# Redesigning a minibinder against an Immunity protein 43 domain

The target is the Immunity protein 43 domain-containing protein from a Saprospiraceae bacterium.

Target sequence: MKVYEIDVDINHMRGLSSKVFNYEQQIQWFEGKSMKDIFFEDKEKFVVDKIKAKYMDFYAGASQFVLTPNAYEILGPCLSKHGEFFKCEILNAPKPNNLAYFFNILTILDPYDIKRTEWSFDYKGKKDRPITPVFKKKKVTEALFIIPKGHKDYRYYWNYFCTDGLLPPEEEFYHIYQNSGIKGLRFKEIELT

Starting binder: MERYFYLFVFRDEKTGKVLEVEIEFDPDTDSLGDVLKNHPKVRELRKKHPNATLIDFGSFVRE

Computed backbone of the complex, before any changes:
Amino acid sequence: MKVYEIDVDINHMRGLSSKVFNYEQQIQWFEGKSMKDIFFEDKEKFVVDKIKAKYMDFYAGASQFVLTPNAYEILGPCLSKHGEFFKCEILNAPKPNNLAYFFNILTILDPYDIKRTEWSFDYKGKKDRPITPVFKKKKVTEALFIIPKGHKDYRYYWNYFCTDGLLPPEEEFYHIYQNSGIKGLRFKEIELT
Amino acid sequence: MERYFYLFVFRDEKTGKVLEVEIEFDPDTDSLGDVLKNHPKVRELRKKHPNATLIDFGSFVRE
Repeated sequence: MKVYEIDVDINHMRGLSSKVFNYEQQIQWFEGKSMKDIFFEDKEKFVVDKIKAKYMDFYAGASQFVLTPNAYEILGPCLSKHGEFFKCEILNAPKPNNLAYFFNILTILDPYDIKRTEWSFDYKGKKDRPITPVFKKKKVTEALFIIPKGHKDYRYYWNYFCTDGLLPPEEEFYHIYQNSGIKGLRFKEIELT
Repeated sequence: MERYFYLFVFRDEKTGKVLEVEIEFDPDTDSLGDVLKNHPKVRELRKKHPNATLIDFGSFVRE
């Protein structure tokens, strides 16, 4: 089994700006909690930058990858096993390209090998953020997950992590993505112990 | 009139220090990739902190 950190190549994606949520609200997200009450009441709306990007299957929004309708059709069934989607409107785009699919992952783990991970330290001398993460293989029990920001490691930092070899390839996000033809994600191997 | 901002969050990979830069942009004429690559504030941050990597990003509207 291998584990990858997923890096979203936002340099080559179109950015989405939230019209509904300010920065302080956005940094409270991605705790592995349902956002149905938030998006049910106040349906997220976006403005998209109009400049062409290299990768057109994703938008860069709110530190997560946000899917176009095509990407949602292809990846959505697998991703829905790990979280929830909210259909959002892009206000400055014409139909049918005025939709974006915001993915909120609900799968969380705390997989760190505390002793093997290289940590930074805060001003009080406590472990603060991982510089070089190492995970315990036995703690990696989900094929796609986050480490929520409530973990002090990355106050504003998000990454998705995925496995290669935990599930059958046809059920595992890594292999579904690699076979999809969709581009924009990069994978960095995490050391296991 | 609505004003659009990117907030870029960087981490110095040697020290773990978190560095933020906020940039106003125009969604009609600016691209995320160009701003992140070429904006003077981003270039200055990267020169001062050559080991910094982008770890988070926010985009929002004010007014």

Every structure and outcome here is a computer prediction, and none has been tested by experiment.

## The third strand and its neighbours

Step 1 swaps Leu36Tyr/Gly58Ala/Ser59Gly into the binder. Leu36, in a helix, rests on the target's Ile10. On the third strand, Gly58 has no steady partner, while Ser59 hydrogen-bonds to the target's Ser17 and pairs backbones with its Ser18. Honestly, the modelled mutant looks like an improvement, and it becomes the running best. Tyr36 reaches the target's Ile10 and Asn11, Ala58 meets its Tyr23, and Gly59 keeps only the backbone pairing. The added packing may outweigh the lost hydrogen bond.

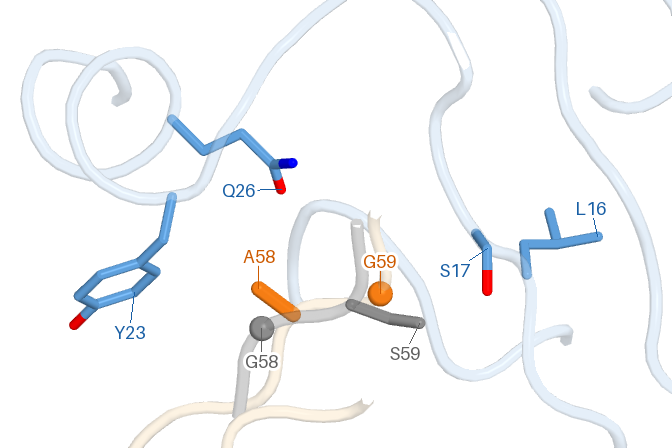
Ser59Gly and Gly58Ala near the target's Ser17, Tyr23 and Gln26, with old side chains gray, new ones orange and target residues blue. Only one of the repeated predictions is pictured each time, with dashes for its possible hydrogen bonds; the description keeps to bonds found in a majority of the models.

Step 2 is Arg11Asn/Val18Asp/Pro27Lys. Arg11 grazes the target's Glu5 and Pro130, and Val18 its Arg129. Pro27, in a loop, sits against the target's Val47 and pairs backbones with its Lys50. Introducing these swaps sharply lowers predicted affinity, so they are dropped. No reliable binding arrangement emerges, leaving no contacts to interpret. Losing proline's rigidity is one possible cause.

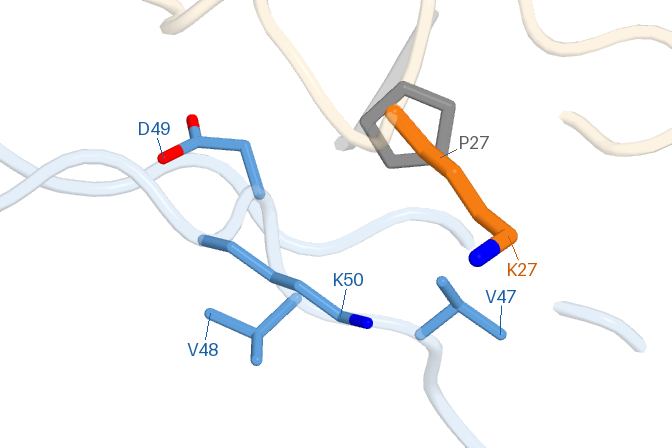
Pro27Lys, overlaid on the earlier design's pose, beside the target's Val47, Asp49 and Lys50.

Step 3 is Val18Ile/Phe60Tyr. Val18, on the second strand, only brushes the target's Arg129, while Phe60 lies against its Tyr23. The variant looks like a better binder in the prediction, and both swaps carry forward. Tyr60 keeps the aromatic contact and Ile18 has no steady partner, so the contacts do not explain the gain.

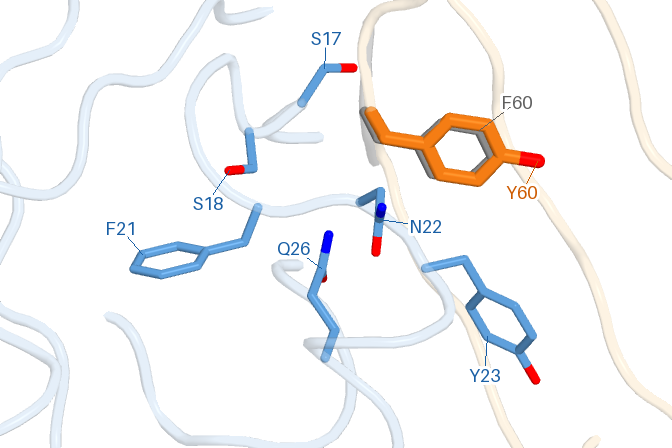
Phe60Tyr beside the target's Phe21, Asn22, Tyr23 and Gln26.

Step 4 is Leu7Val/Val61His. Leu7, on the first strand, touches the target's Tyr23. Val61 pairs backbones with the target's Ser18 and leans on its Lys19. Once these swaps are introduced, the predicted interaction weakens, and neither is kept. The old contacts survive and His61 adds a hydrogen bond to the target's Ser18 backbone, but the binder's Glu13 loses a salt bridge to the target's Arg129. Valine may also fit Tyr23 less well than leucine does.

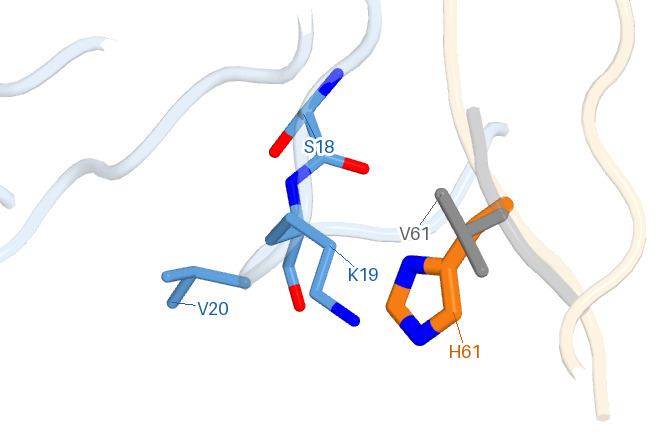
Val61His beside the target's Ser18, Lys19 and Val20.

Step 5 is Phe25His/Ser31Gly/Asp56Asn. Loop residues Phe25 and Ser31 respectively graze the target's Ser17 and rest on its Ile51. Asp56, on the third strand, has only faint contacts, including the target's Ile27 and Ser63. There is reason to expect stronger binding, and this becomes the running best. His25 and Gly31 make just glancing contacts, while Asn56 settles against the target's Trp158. A neutral amide may suit that aromatic surface better than a charged carboxylate, though the three swaps share the credit.

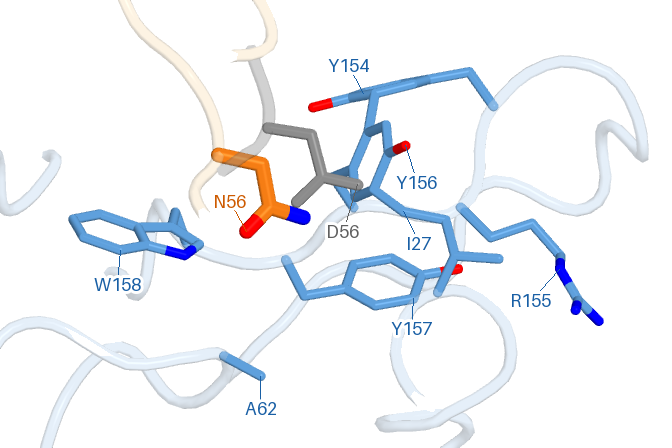
Asp56Asn near the target's Ile27, Tyr157 and Trp158.

## Around the target's Ile10 and Tyr23

Step 6 is Arg11His/Lys37Asn/Phe57Ser. Arg11 has no steady partner, and the helix's Lys37 skims the target's Asn11. Phe57 nestles among the target's Ile10, Ala60, Gly61 and Trp158. Honestly, the prediction looks like a step backward, and the running best stands. All three new residues form hydrogen bonds: His11 to the target's Pro130 backbone, Asn37 to its Asn11, and Ser57 to its Gly61 and Ser63 backbones. These probably cannot replace a ring that fills a largely nonpolar pocket.

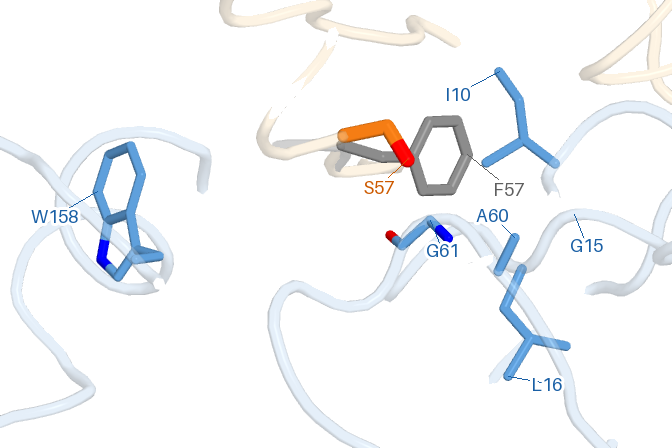
Phe57Ser among the target's Ile10, Ala60, Gly61 and Trp158.

Step 7 is Val9Thr/Glu20Gln. Val9, on the first strand, makes no lasting target contact, and Glu20, on the second, brushes the target's Tyr23. Introducing the pair leaves predicted affinity about the same, and it is not adopted. Thr9 stays unengaged, while Gln20 hydrogen-bonds to Tyr23. That bond may be worth little because water can satisfy the same groups.

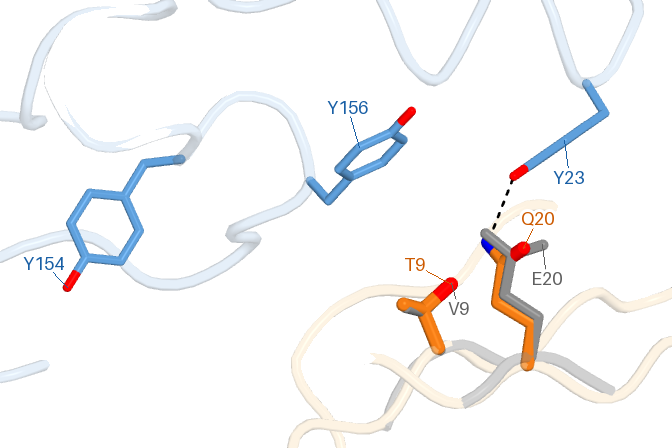
Glu20Gln and Val9Thr near the target's Tyr23, Tyr154 and Tyr156.

Step 8 is Leu32His/Asn56Gln/Phe57Tyr. Leu32, in the helix, covers the target's Ile10 and Gly15 and bonds through its backbone to the target's Asp49. Asn56 and Phe57 both touch the target's Trp158, with Phe57 in its pocket. The modelled variant looks like a worse binder than the running best and is set aside. His32 and Tyr57 gain hydrogen bonds to the target's backbone, but Tyr57 leaves Ile10 and Trp158, and Gln56 only grazes Trp158. Looser nonpolar packing is a plausible cost.

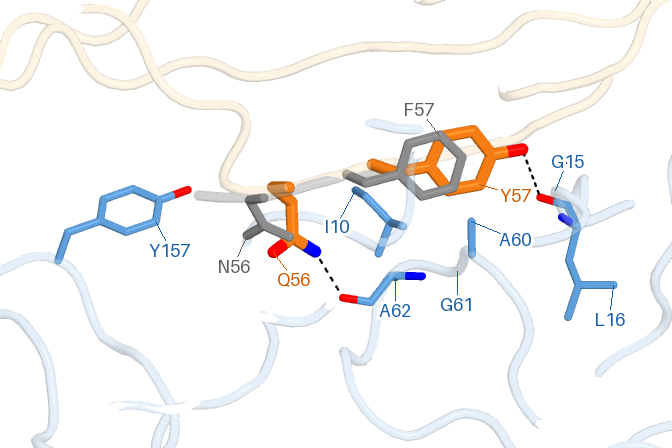
Phe57Tyr and Asn56Gln near the target's Ile10, Leu16, Ala60 and Gly61.

Step 9 is Glu20Leu/Asp28Trp/Tyr36Ser. Glu20 skims the target's Tyr23, the loop's Asp28 forms a salt bridge with its Lys50, and Tyr36 rests on its Asn11. With these swaps, the computed interaction weakens, so they are discarded. Leu20 finds no partner, Trp28 touches Lys50 without balancing its charge, and Ser36 only brushes the target's Ile10. The binder's Phe57 also slips off Ile10. Both lost charge pairing and lost bulk could contribute.

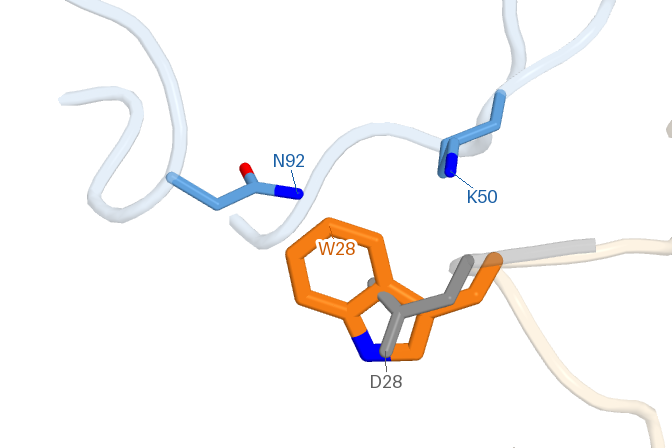
Asp28Trp near the target's Lys50 and Asn92.

Step 10 is Glu20Ser/Asn56Gln/Phe57Tyr. Glu20 is a marginal neighbour of the target's Tyr23, while Asn56 and Phe57 share its Trp158. There is reason to expect weaker binding, and the swaps are not kept. Ser20 is unengaged, Gln56 shifts to the target's Ile27, and Tyr57 contacts its Ile10, Ala60, Gly61 and Ser63. Since Tyr57 holds on to Ile10 here, losing Trp158 looks like the likelier problem shared with step 8.

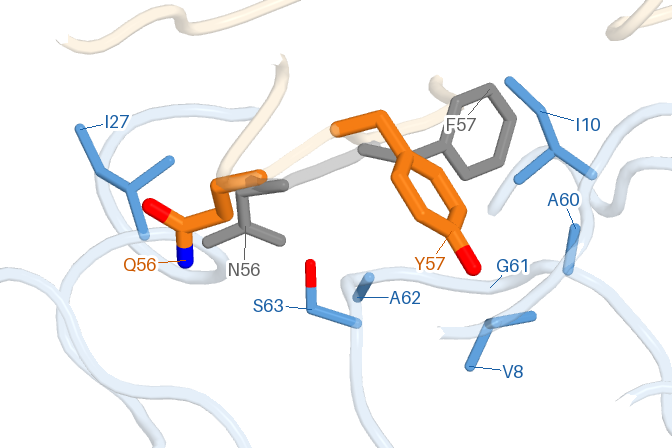
Phe57Tyr and Asn56Gln near the target's Ile10, Ile27, Gly61 and Ser63.

## The loop, the helix and the strand across from them

Step 11 is Pro27Glu/Gly33Gln/Asn56Asp. Pro27 holds the target's Val47 and Lys50, the helix's Gly33 grazes its Asn11 and Met13, and Asn56 rests on its Trp158. Honestly, the modelled mutant looks like a large step backward, and it is dropped. Glu27 keeps proline's contacts and Gln33 bonds to the target's Ile10 and Met13 backbones, but Asp56 leaves Trp158. The binder's Asp28 and Phe57 also lose packing against the target's Lys50 and Ile10, respectively. A floppier loop or a crowded helix might shift the whole fit.

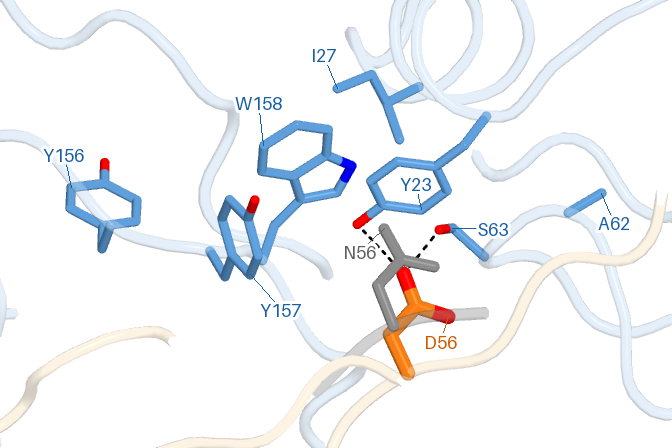
Asn56Asp near the target's Ser63, Tyr157 and Trp158.

Step 12 is Arg11His/Gly31Ser/Phe57Tyr. Arg11 is unengaged, Gly31 skims the target's Asp49 and Ile51, and Phe57 fills the pocket between its Ile10 and Trp158. Introducing these swaps lowers predicted affinity, leaving the running best unchanged. His11 hydrogen-bonds to the target's Asp128 and Ser31 regains its Ile51. However, Tyr57 again misses Trp158, and the binder's Leu32 loses Ile10. The pocket may not accommodate tyrosine's hydroxyl without shifting the ring.

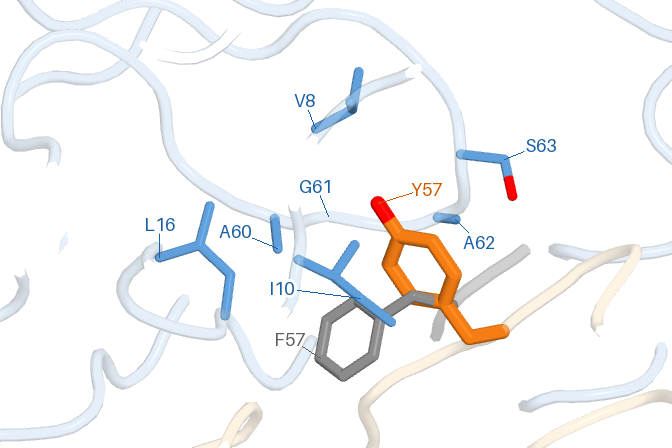
Phe57Tyr among the target's Ile10, Ala60, Gly61 and Ser63.

Step 13 is Leu7Phe/Asn56Asp/Phe57Tyr. Leu7 lies against the target's Tyr23, and the other two both reach its Trp158. The variant is predicted to be a worse binder than the running best and is left behind. Phe7 keeps Tyr23, Asp56 hydrogen-bonds to the target's Ser63, and Tyr57 stays on its Ile10, Ala60 and Gly61. Neither Asp56 nor Tyr57 reaches Trp158, which may account for the decline.

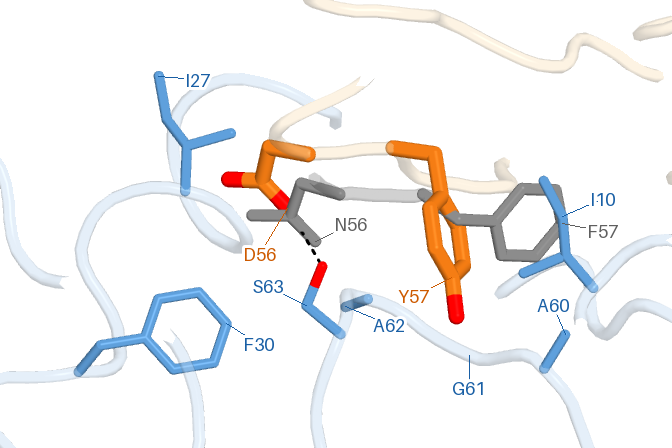
Phe57Tyr and Asn56Asp near the target's Ile10, Ala60, Gly61 and Ser63.

Step 14 is Val35Thr/Lys37Asn/Asn56Ser. In the helix, Val35 has no steady target contact and Lys37 brushes the target's Asn11, while Asn56 rests on its Trp158. Once the swaps are introduced, the modelled interaction weakens, so none carries forward. Thr35 stays unengaged and Asn37 bonds to Asn11, but Ser56 only grazes Trp158. The binder's Leu32 and Phe57 both lose the target's Ile10, suggesting another poor trade of packing for a hydrogen bond.

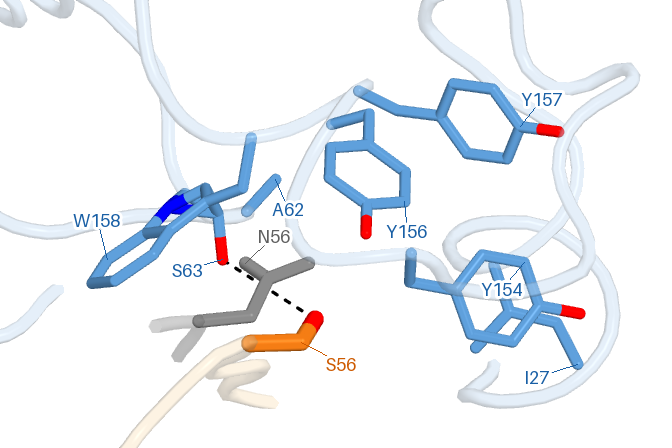
Asn56Ser near the target's Ala62, Ser63 and Trp158.

## The rim and the centre of the interface

Step 15 is Val9Met/Thr29Ser/Val61Ala. Val9 has no steady partner, the loop's Thr29 skims the target's Ile51, and Val61 contacts its Ser18 and Lys19. There is reason to expect neither stronger nor weaker binding, and the running best stays. Met9 brushes the target's Tyr23 and Ile27, and Ser29 still skims Ile51. Ala61 loses Lys19 but keeps its backbone pairing with Ser18, which suggests the backbone does most of the work there.

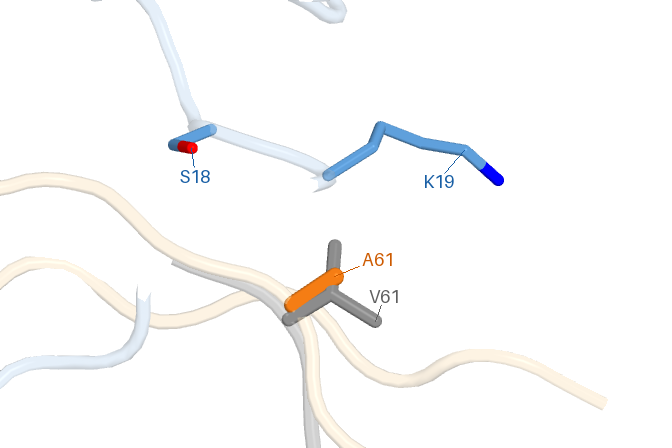
Val61Ala beside the target's Ser18 and Lys19.

Step 16 is Gly16Asp/Ile18Ser/Pro27Tyr. Gly16 and Ile18, on the second strand, make no steady target contact, while Pro27 meets the target's Val47 and Lys50. Honestly, the prediction looks like a major setback, and the swaps are discarded. Asp16 forms a salt bridge with the target's Arg129 but sits near its like-charged Asp128. Ser18 remains unengaged, and Tyr27 keeps proline's contacts while adding the target's Asp49. The contacts hardly explain so large a drop, but the loop may need proline to hold its shape.

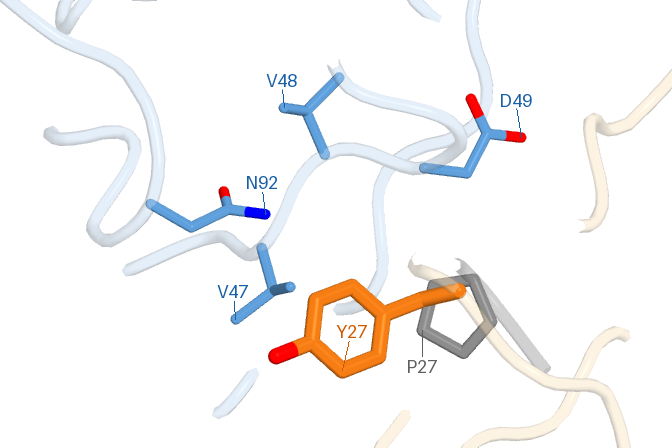
Pro27Tyr beside the target's Val47, Val48 and Asp49.

Step 17 is Leu32Thr/Phe57Thr. Both old residues press on the target's Ile10, with Leu32 also covering its Gly15 and Phe57 its Ala60, Gly61 and Trp158. Introducing the pair lowers predicted affinity, and it is not kept. Thr32 hydrogen-bonds to the target's Gly15 and Asp49. Thr57 bonds to the target's Gly61 and still touches Ile10, but the other side-chain packing of both residues disappears. Threonine is probably too small and polar for this patch.

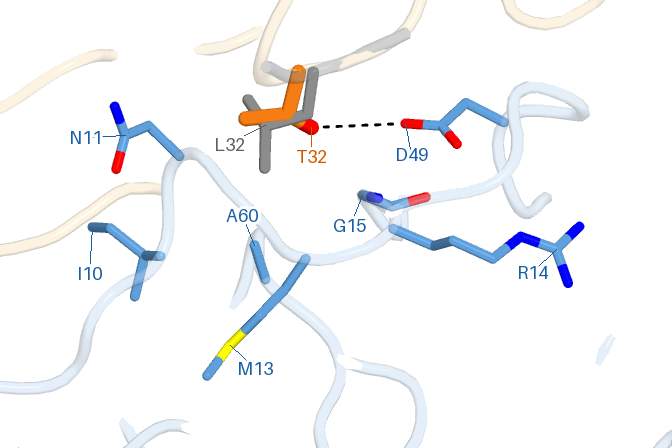
Leu32Thr near the target's Ile10, Gly15 and Asp49.

## What the target wants

The overall best design comes from step 5 and carries the swaps of steps 1, 3 and 5. It is predicted to bind far better than the starting binder, with a confidently modelled interface.

Final binder: MERYFYLFVFRDEKTGKILEVEIEHDPDTDGLGDVYKNHPKVRELRKKHPNATLINFAGYVRE

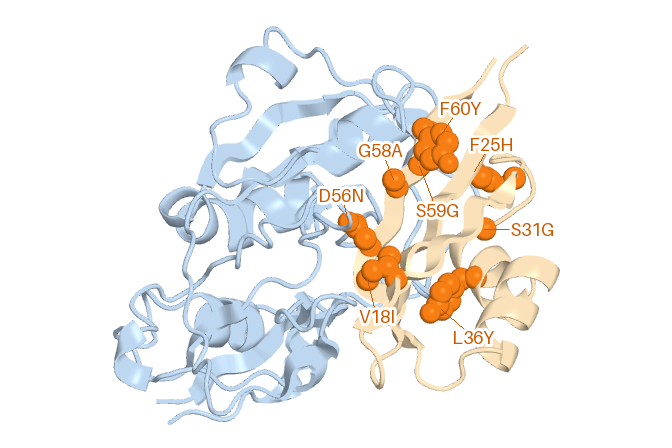
The final complex, with the target pale blue, the binder pale orange and side chains that differ from the start as orange spheres.

Because the swaps come in groups, single-position preferences are inferences. The predictions favor nonpolar cover for the target's Ile10, supplied by the binder's Leu32, Leu54 and Phe57. They also favor reaching the target's Trp158 with phenylalanine at binder position 57 and a compact, neutral asparagine at 56. Every design that replaces either one fares worse, even with tyrosine at 57.

Along the target's Ser18, the binder's Gly59 and Val61 provide backbone pairing, and alanine appears tolerable at 61. Nearby, the binder's Leu7 and Tyr60 lie against the target's Tyr23, and its small Ala58 meets the target's Gln26. The bulky Tyr36 on the binder's helix covers the target's Asn11.

In the binder's loop, the predictions favor a rigid Pro27 beside the target's Val47 and an acidic Asp28 facing its Lys50. The binder's Glu2 supplies another salt bridge, to the target's Lys19, while its Tyr4 and Tyr6 engage the target's Val47 and Asp49, respectively.

Above all, the predictions argue against replacing Pro27, a change shared by every large drop, and against giving up nonpolar packing to gain hydrogen bonds.